# A nanobody against a PepSY domain-containing protein, mutation by mutation

The starting design is a nanobody that lies along a helix of its target, a PepSY domain-containing protein, with CDR3 reaching onto a neighbouring loop. All structures and binding outcomes here are computed, not measured.

Target sequence: MKMKYTVITAAAAALIATAGLSAPALATGKMTCDAGPQASWKARAELEAALVTLGWTVKKSKVDGGCYEVYGTTPEGEQVEAYFHPVTLEKLLVSRRGKVLFRKQ

Starting nanobody: EVQLVESGGGLVQAGGSLRLSCAASGFTFSSYDMYWYRQAPGKQRVVVASIGTRGRIYYSNSVKGRFTISRDNAKNTVYLQMNSLKPEDTAVYYCARVYWESTRLIYHWGQGTQVTVSS

Structure prediction before any mutation:
Amino acid sequence: MKMKYTVITAAAAALIATAGLSAPALATGKMTCDAGPQASWKARAELEAALVTLGWTVKKSKVDGGCYEVYGTTPEGEQVEAYFHPVTLEKLLVSRRGKVLFRKQ
Amino acid sequence: EVQLVESGGGLVQAGGSLRLSCAASGFTFSSYDMYWYRQAPGKQRVVVASIGTRGRIYYSNSVKGRFTISRDNAKNTVYLQMNSLKPEDTAVYYCARVYWESTRLIYHWGQGTQVTVSS
């Protein structure tokens, strides 16, 4: 169910109450996550540990667009940018040079 | 039934050493990556170290150079040798089996063992 903007903004000051749906179309062209407050996120080091142990080489990781983004090499030898949800650590998107190799459906 | 039983915790002065053990049963131990986590009072449980089935190892920055993870597949046991302990290392230490199922991580936890480092 899509939430419509039914709040009358004529009052102006109360508009921010719907901030949870303030994410318009993706501007980065890669990936965004609406993952909520960072206090609920798993540590990024946990993601790095799990990937390294699985056989990834992690070159860099960061927060991007509200997701965890990892630059590195998969166990199969692919140099990728990969996106993970910071609360669940679920794999969401893997790309190589802009080509999508995996997208969670 | 998967069981992970930690031992070796206790009270130690700063600068001291402890060796934690985790005895595993109910699964093919040699086929799974094994992890040590810790949880300080009021804090999130966080990864300390991991060891893969082919010997790939991760250490968190806070313990690198001081802690050593190892495994003995014949004994179904994973170890954490903790040297140069600091008061900041005080936590409940958990052994875990963690593996990827498709896109998700699946966790099985031990009961934990308390480590207390006095200054």
């Amino acid at each position: 169910m899509k939430m419509k903007y039914t709040v009358i903004t004529a009052a102006a000051a109360a508009l921010i109450a719907t901030a949870g749906l303030s994410a318009p179309a993706l501007a980065t062209g890669k990936m965004t996550c609406d993952a909520g407050p960072q206090a609920s996120w798993k540590a990024r080091a946990e993601l790095e540990a799990a990937l390294v142990t699985l056989g990834w080489t992690v070159k860099k990781s960061k927060v991007d667009g509200g997701c965890y983004e990892v630059y590195g090499t998969t166990p199969e030898g692919e140099q990728v940018e990969a996106y993970f949800h910071p609360v669940t650590l679920e794999k969401l998107l893997v790309s190589r040079r802009g080509k999508v190799l995996f997208r969670k459906q | 039934e998967v069981q992970l039983v930690e031992s070796g915790g206790g009270l130690v002065q700063a600068g001291g050493s402890l060796r934690l053990s985790c005895a595993a049963s109910g699964f093919t131990f040699s086929s799974y990556d094994m992890y040590w986590y810790r949880q300080a009072p009021g804090k999130q449980r966080v990864v300390v170290a991991s060891i893969g089935t082919r010997g790939r190892i991760y250490y968190s920055n806070s313990v690198k150079g001081r802690f050593t993870i190892s495994r003995d597949n014949a004994k179904n046991t994973v170890y954490l040798q903790m040297n140069s302990l600091k008061p900041e290392d005080t936590a409940v230490y958990y052994c875990a089996r963690v593996y990827w199922e498709s896109t998700r991580l699946i966790y099985h936890w031990g009961q934990g063992t308390q480590v207390t480092v006095s200054s």

Numbering runs sequentially along each chain, without an antibody scheme. At one end of the helix, target Glu46 takes hydrogen bonds from binder Tyr37 and Tyr107. At the other, target Thr53 meets binder Asp33, Tyr35 and Ser50. Binder Trp100 rests on the helix's hydrophobic side, while Thr103 to Leu105 contact the target loop around Glu90. Each variant is ranked against the baseline, the best design so far.

## Trial 1: R104K+Y107N

Binder Arg104 forms a salt bridge with target Glu90, and Tyr107 hydrogen-bonds to target Glu46. With R104K+Y107N in place, predicted binding is worse. Lys104 touches Glu90 without the bridge, and Asn107 only grazes Glu46. Either loss could be responsible.

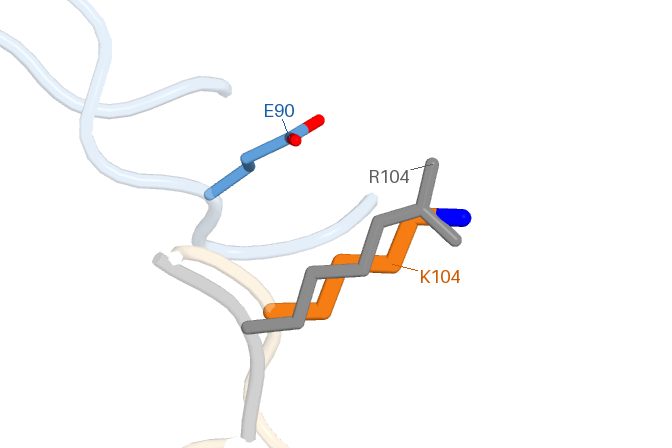
R104K beside target Glu90, with the old side chain gray, the new one orange and target residues blue. Here and below, any dashes link polar atoms that lie close in one sampled model; the discussion ignores those that don't recur across predictions.

## Trial 2: T103Q+Y107Q

Glutamine replaces both binder Thr103, which hydrogen-bonds to target Glu90 and Lys91, and Tyr107, the partner of target Glu46. I would sum up the prediction as much worse. No reliable pose emerges, so I cannot trace the damage to either position.

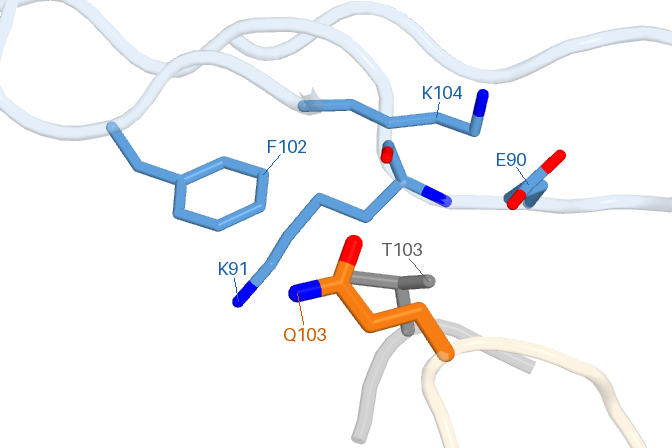
T103Q near target Glu90, Lys91 and Phe102.

## Trial 3: Y35I

Binder Tyr35 covers target Ala49, Ala50 and Thr53. In the Y35I variant, modelled binding is far weaker than in the baseline. The nanobody's placement becomes uncertain; perhaps a short, branched side chain cannot cover these small residues as a flat ring does.

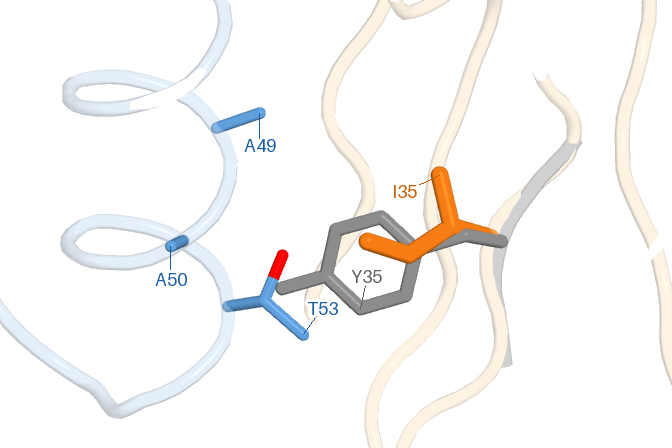
Y35I laid onto the earlier pose, with target Ala49, Ala50 and Thr53.

## Trial 4: S50K+W100L

Binder Ser50 hydrogen-bonds to target Thr53, and Trp100 lies against target Ala50, Leu51 and Leu54. According to the model, S50K+W100L probably lowers affinity sharply. There is no trustworthy pose to inspect, though crowding by lysine and lost hydrophobic surface are both plausible causes.

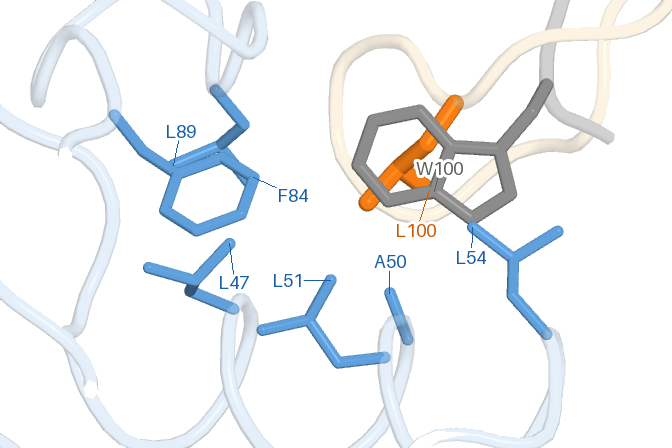
W100L among target Leu47, Ala50, Leu51, Leu54, Phe84 and Leu89.

## Trial 5: Y107H

Histidine replaces binder Tyr107, which leans on target Glu46 and hydrogen-bonds to it. The bottom line is much poorer predicted binding. His107 keeps the hydrogen bond but not the packing, while binder Trp100 leaves target Leu51 and Leu105 leaves target Leu89. I infer that side-chain reach matters here, as well as polarity.

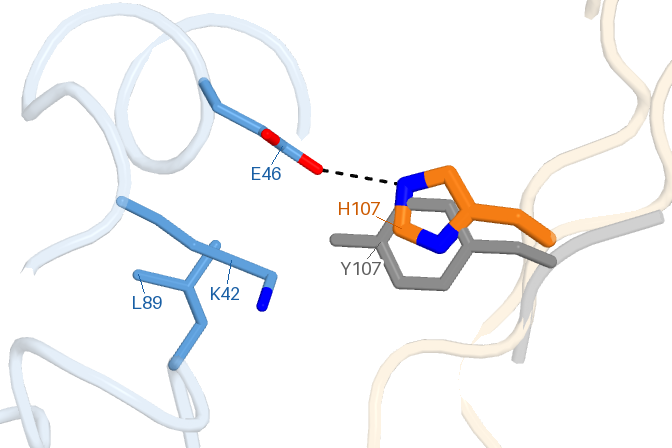
Y107H with target Lys42, Glu46 and Leu89.

## Trial 6: R56K

Binder Arg56 rests against target Gly55, just past the helix. With lysine there, the nanobody is predicted to bind about the same, and the baseline stays. Lys56 touches target Thr53 and Gly55, suggesting a tolerant edge of the interface.

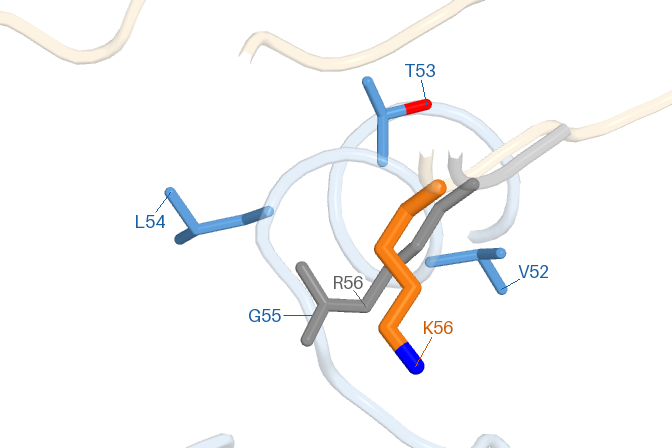
R56K beside target Val52 to Gly55.

## Trial 7: R104E+L105P

Binder Arg104 pairs with target Glu90, and Leu105 contacts target Ala50 and Leu89. The computed verdict on R104E+L105P is far worse. Glu104 moves to target Thr88, and Pro105 only skims the surface. Repulsion from Glu90 or loss of the leucine's packing could each contribute.

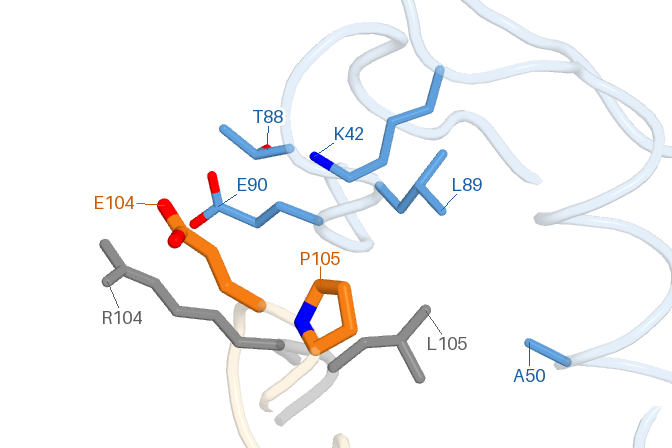
R104E+L105P with target Lys42, Ala50 and Thr88 to Glu90.

## Trial 8: D33N+Y107R

Binder Asp33 touches target Thr53, and Tyr107 bonds to target Glu46. In the D33N+Y107R variant, the predicted association is much weaker. Arg107 makes a salt bridge to Glu46, and binder Asn33 and Tyr35 gain hydrogen bonds to Thr53 while Ser50 loses its own. These contacts do not readily explain so large a drop, and neither mutation is isolated.

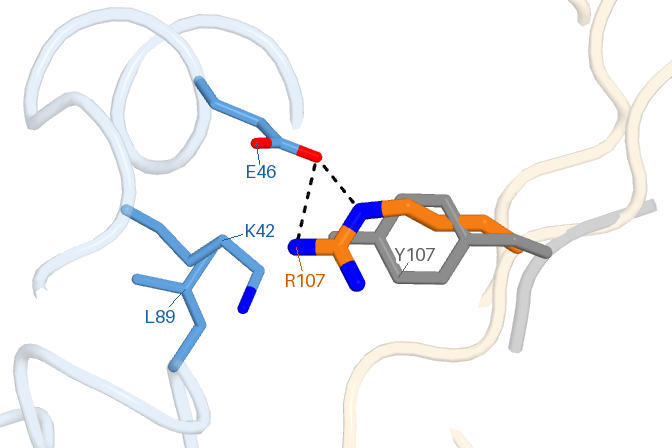
Y107R with target Lys42, Glu46 and Leu89.

## Trial 9: S102Y

Binder Ser102 has no lasting contact with the target. The model indicates that S102Y probably raises affinity. The new tyrosine lies against the target's Phe102, so the likely gain is aromatic packing beyond a serine's reach. S102Y is carried into the baseline.

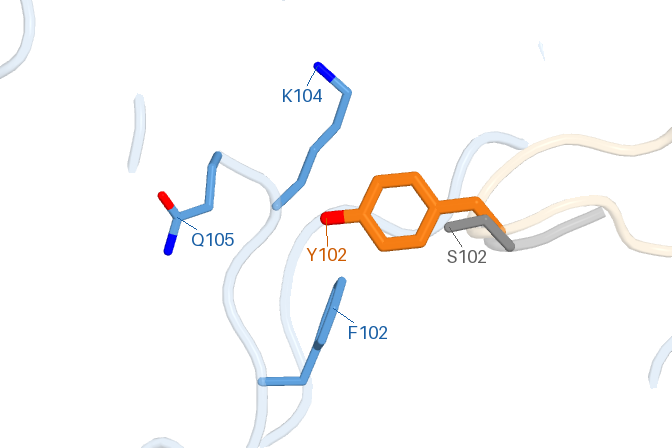
S102Y near target Phe102, Lys104 and Gln105.

## Trial 10: T103G+R104P

Binder Thr103 hydrogen-bonds to target Glu90 and Lys91, and Arg104 now simply rests on Glu90. The upshot of T103G+R104P is improved predicted binding, and both mutations are kept.

The pose shifts. Gly103 hardly touches the target, and Pro104 sits on Glu90. Binder Trp100 gains a hydrogen bond to the backbone of target Leu89, while Tyr102 leaves target Phe102 to lie on target Leu54 and bond to Trp56. Flexible glycine beside constrained proline plausibly reshapes CDR3 so that its aromatic residues seat better.

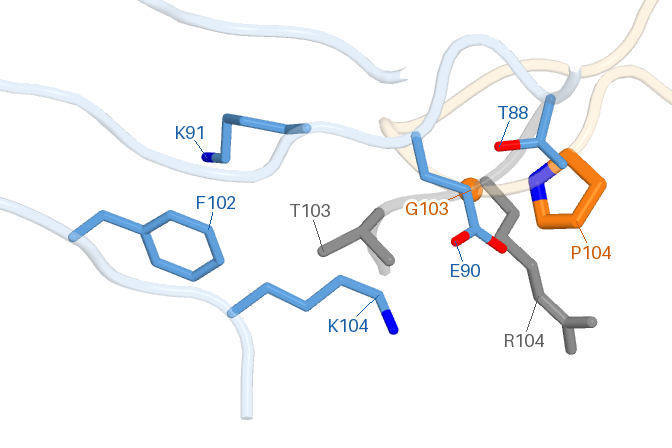
T103G+R104P with target Thr88, Glu90, Lys91 and Phe102.

## Trial 11: G52R

Binder Gly52 just brushes target Thr53. With arginine in its place, the nanobody is expected to bind far worse. The complex has no dependable pose, possibly because there is no room for a large side chain so close to the helix.

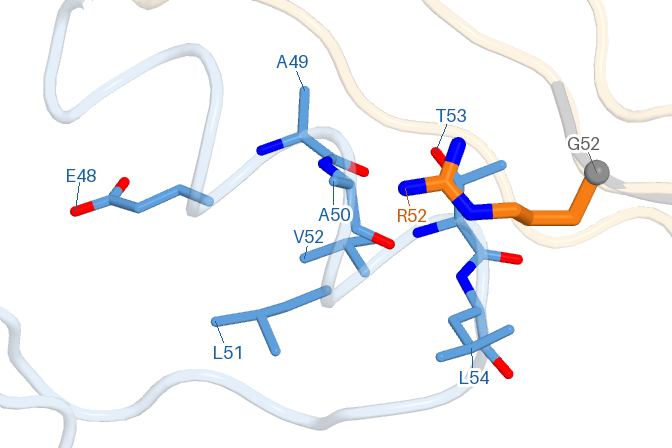
G52R laid onto the earlier pose, with target Glu48 to Leu54.

## Trial 12: S50L

Leucine replaces binder Ser50, a hydrogen-bond partner of target Thr53. In short, the prediction is much worse. Leu50 presses on target Ala49 and Thr53, and further contacts appear elsewhere, but extra packing apparently cannot substitute for a small hydroxyl-bearing residue.

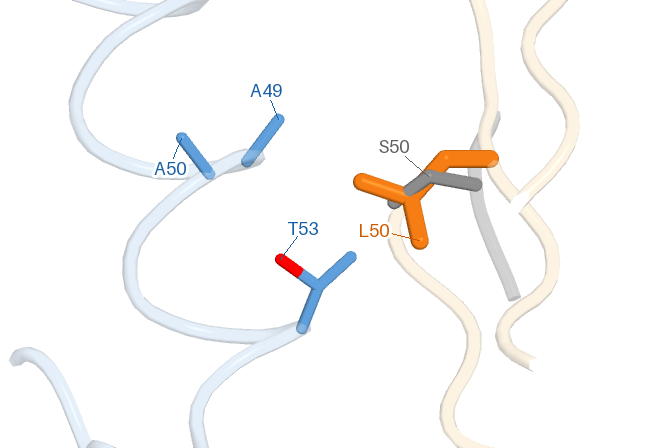
S50L against target Ala49, Ala50 and Thr53.

## Trial 13: Y35F+Y102Q

Binder Tyr35 now touches the helix only lightly, while Tyr102 nestles among target Leu54, Trp56 and Lys91. In the Y35F+Y102Q variant, computed binding is far weaker. Phe35 covers target Ala49 and Ala50, but Gln102 holds no stable contact. I suspect the lost ring at 102, although the missing hydroxyl at 35 may also count.

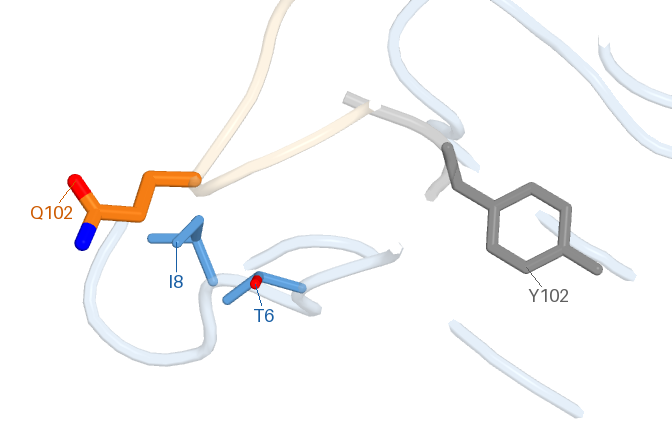
Y102Q with the old binder laid onto the new pose, showing target Thr6 and Ile8.

## Trial 14: Y99E+Y107R

Binder Tyr99 makes no persistent target contact, and Tyr107 touches target Lys42 and bonds to Glu46. By the model's estimate, Y99E+Y107R probably increases affinity, and both mutations join the baseline.

Arg107 forms a salt bridge with Glu46 despite the nearby positive charge of Lys42. Glu99 stays off the target, though it could help indirectly. Y107R also appears in the poorly ranked trial 8, so its accompanying mutation or the remodelled CDR3 may make the difference.

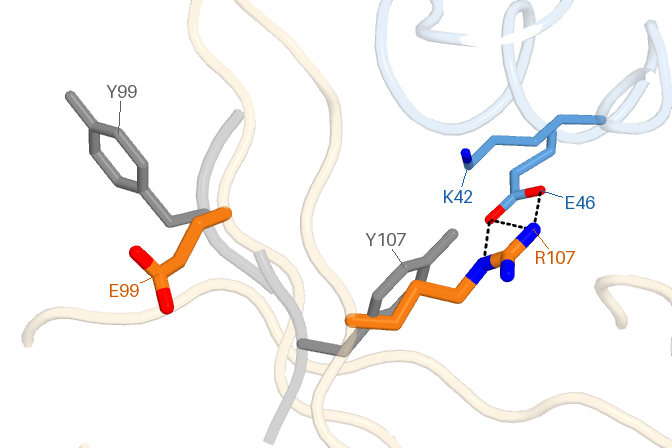
Y99E+Y107R with target Lys42 and Glu46.

## Trial 15: Y102W+G103W

Tryptophan replaces both binder Tyr102, bonded to target Trp56 and Lys91, and Gly103, which skims target Thr88 to Glu90. The net result is much poorer predicted binding. Trp103 reaches Glu90, but Trp102 loses its hold on the target. The loop probably cannot seat this much bulk.

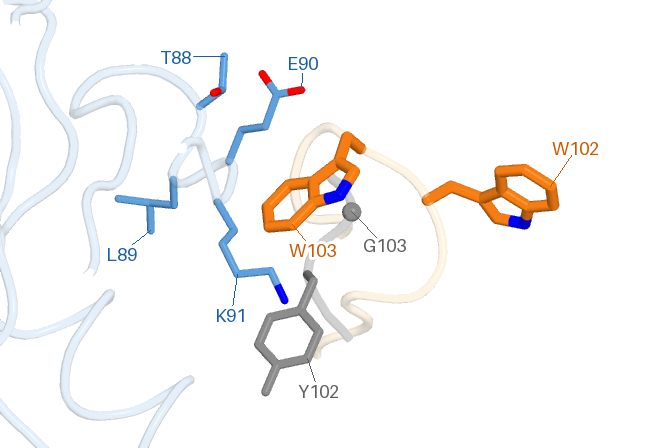
Y102W+G103W with the old binder laid onto the new pose, showing target Thr88 to Lys91.

## Trial 16: R56N+Y58F

Binder Arg56 touches target Thr53 and Gly55, and Tyr58 covers target Glu48, Ala49 and Val52. With R56N+Y58F, predicted binding is about the same, and neither mutation is kept. Asn56 bonds to the Thr53 backbone, and Phe58 retains the tyrosine's contacts, suggesting that its hydroxyl is dispensable.

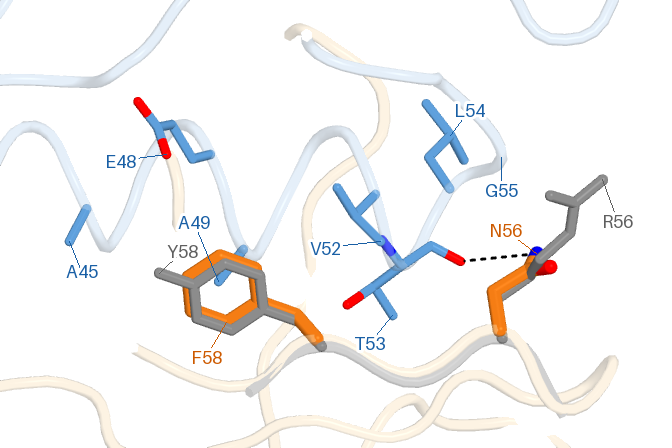
R56N+Y58F along target Glu48, Ala49, Val52, Thr53 and Gly55.

## Trial 17: S50M+L105F

Binder Ser50 bonds to target Thr53, while Leu105 contacts target Lys42, Glu46 and Leu89 and pairs its backbone with Thr88. In a word, the prediction for S50M+L105F is worse. Phe105 keeps those contacts and adds target Ala50, whereas Met50 trades the hydrogen bond for packing. Given S50L, methionine is the likelier cause.

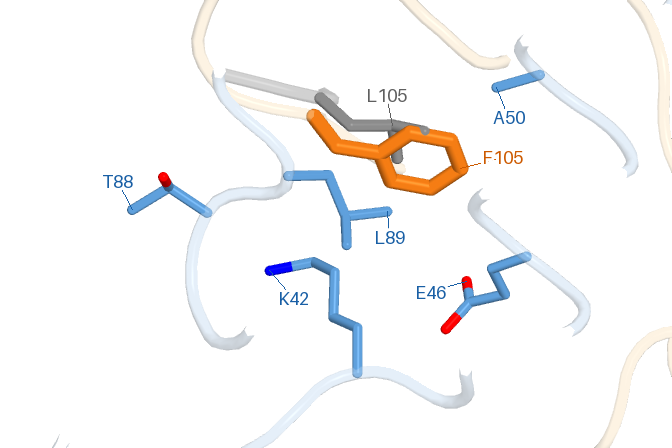
L105F among target Lys42, Glu46, Ala50, Thr88 and Leu89.

## Trial 18: E101D

Binder Glu101 leans on target Leu54. In the E101D variant, modelled binding is about as strong as in the baseline, which stands. The shorter Asp101 scarcely reaches Leu54, so that contact probably contributes little.

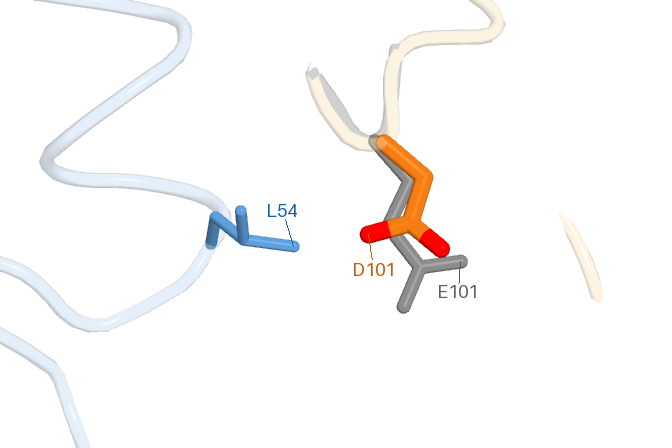
E101D beside target Leu54.

## Trial 19: W100M

Binder Trp100 sits among target Leu47, Ala50, Leu51, Leu54 and Phe84 and bonds to the Leu89 backbone. The model suggests that W100M lowers affinity. Met100 touches only Leu54, Phe84 and Leu89, and binder Tyr102 loses its contact with Leu54. Methionine lacks the indole's breadth and its hydrogen-bond donor, and both probably matter.

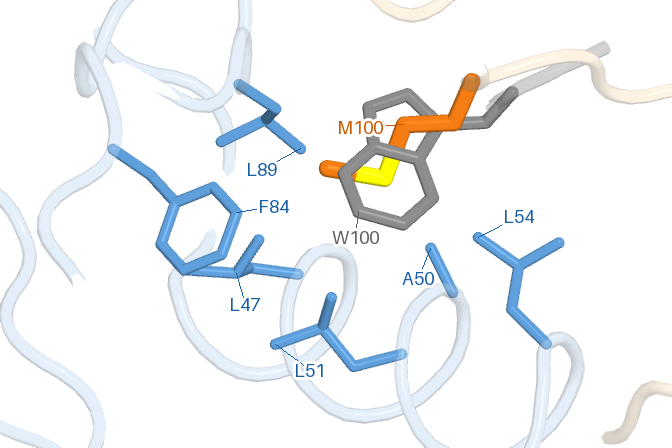
W100M among target Leu47, Ala50, Leu51, Leu54, Phe84 and Leu89.

## The design with Y99E+S102Y+T103G+R104P+Y107R

The best design is the trial 14 variant, which also carries the mutations of trials 9 and 10. It ranks far above the start, with a confidently predicted interface.

Final nanobody: EVQLVESGGGLVQAGGSLRLSCAASGFTFSSYDMYWYRQAPGKQRVVVASIGTRGRIYYSNSVKGRFTISRDNAKNTVYLQMNSLKPEDTAVYYCARVEWEYGPLIRHWGQGTQVTVSS

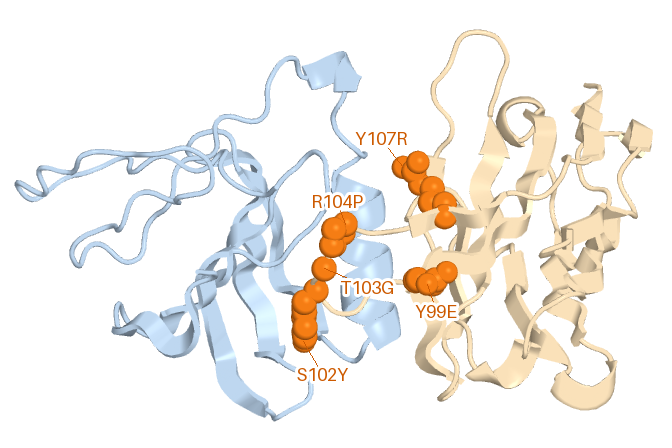
The whole final complex, with the target pale blue, the binder pale orange and side chains that differ from the start as orange spheres.

## What this target wants

The predictions favor aromatic anchors in the binder's CDR3: tryptophan at 100 for the hydrophobic patch around target Leu51 and Phe84, and tyrosine at 102 against target Leu54, Trp56 and Lys91. Binder Gly103 and Pro104 together appear to position them, while hydrophobic Leu105 lies against target Leu89.

Along the helix, target Glu46 favors long hydrogen-bond donors: binder Tyr37, and at 107 either tyrosine or, alongside Glu99 in the remodelled loop, arginine. Near target Thr53, the predictions favor small binder residues, Ser50 and Gly52, beside the ring of Tyr35. Binder positions 56, 58 and 101 tolerate the modest changes tried.

The changes to avoid, on these predictions, are bulk at binder 50 or 52, shorter residues at 107, aliphatic replacements at 35 or 100, paired tryptophans at 102 and 103, and glutamate followed by proline at 104 and 105.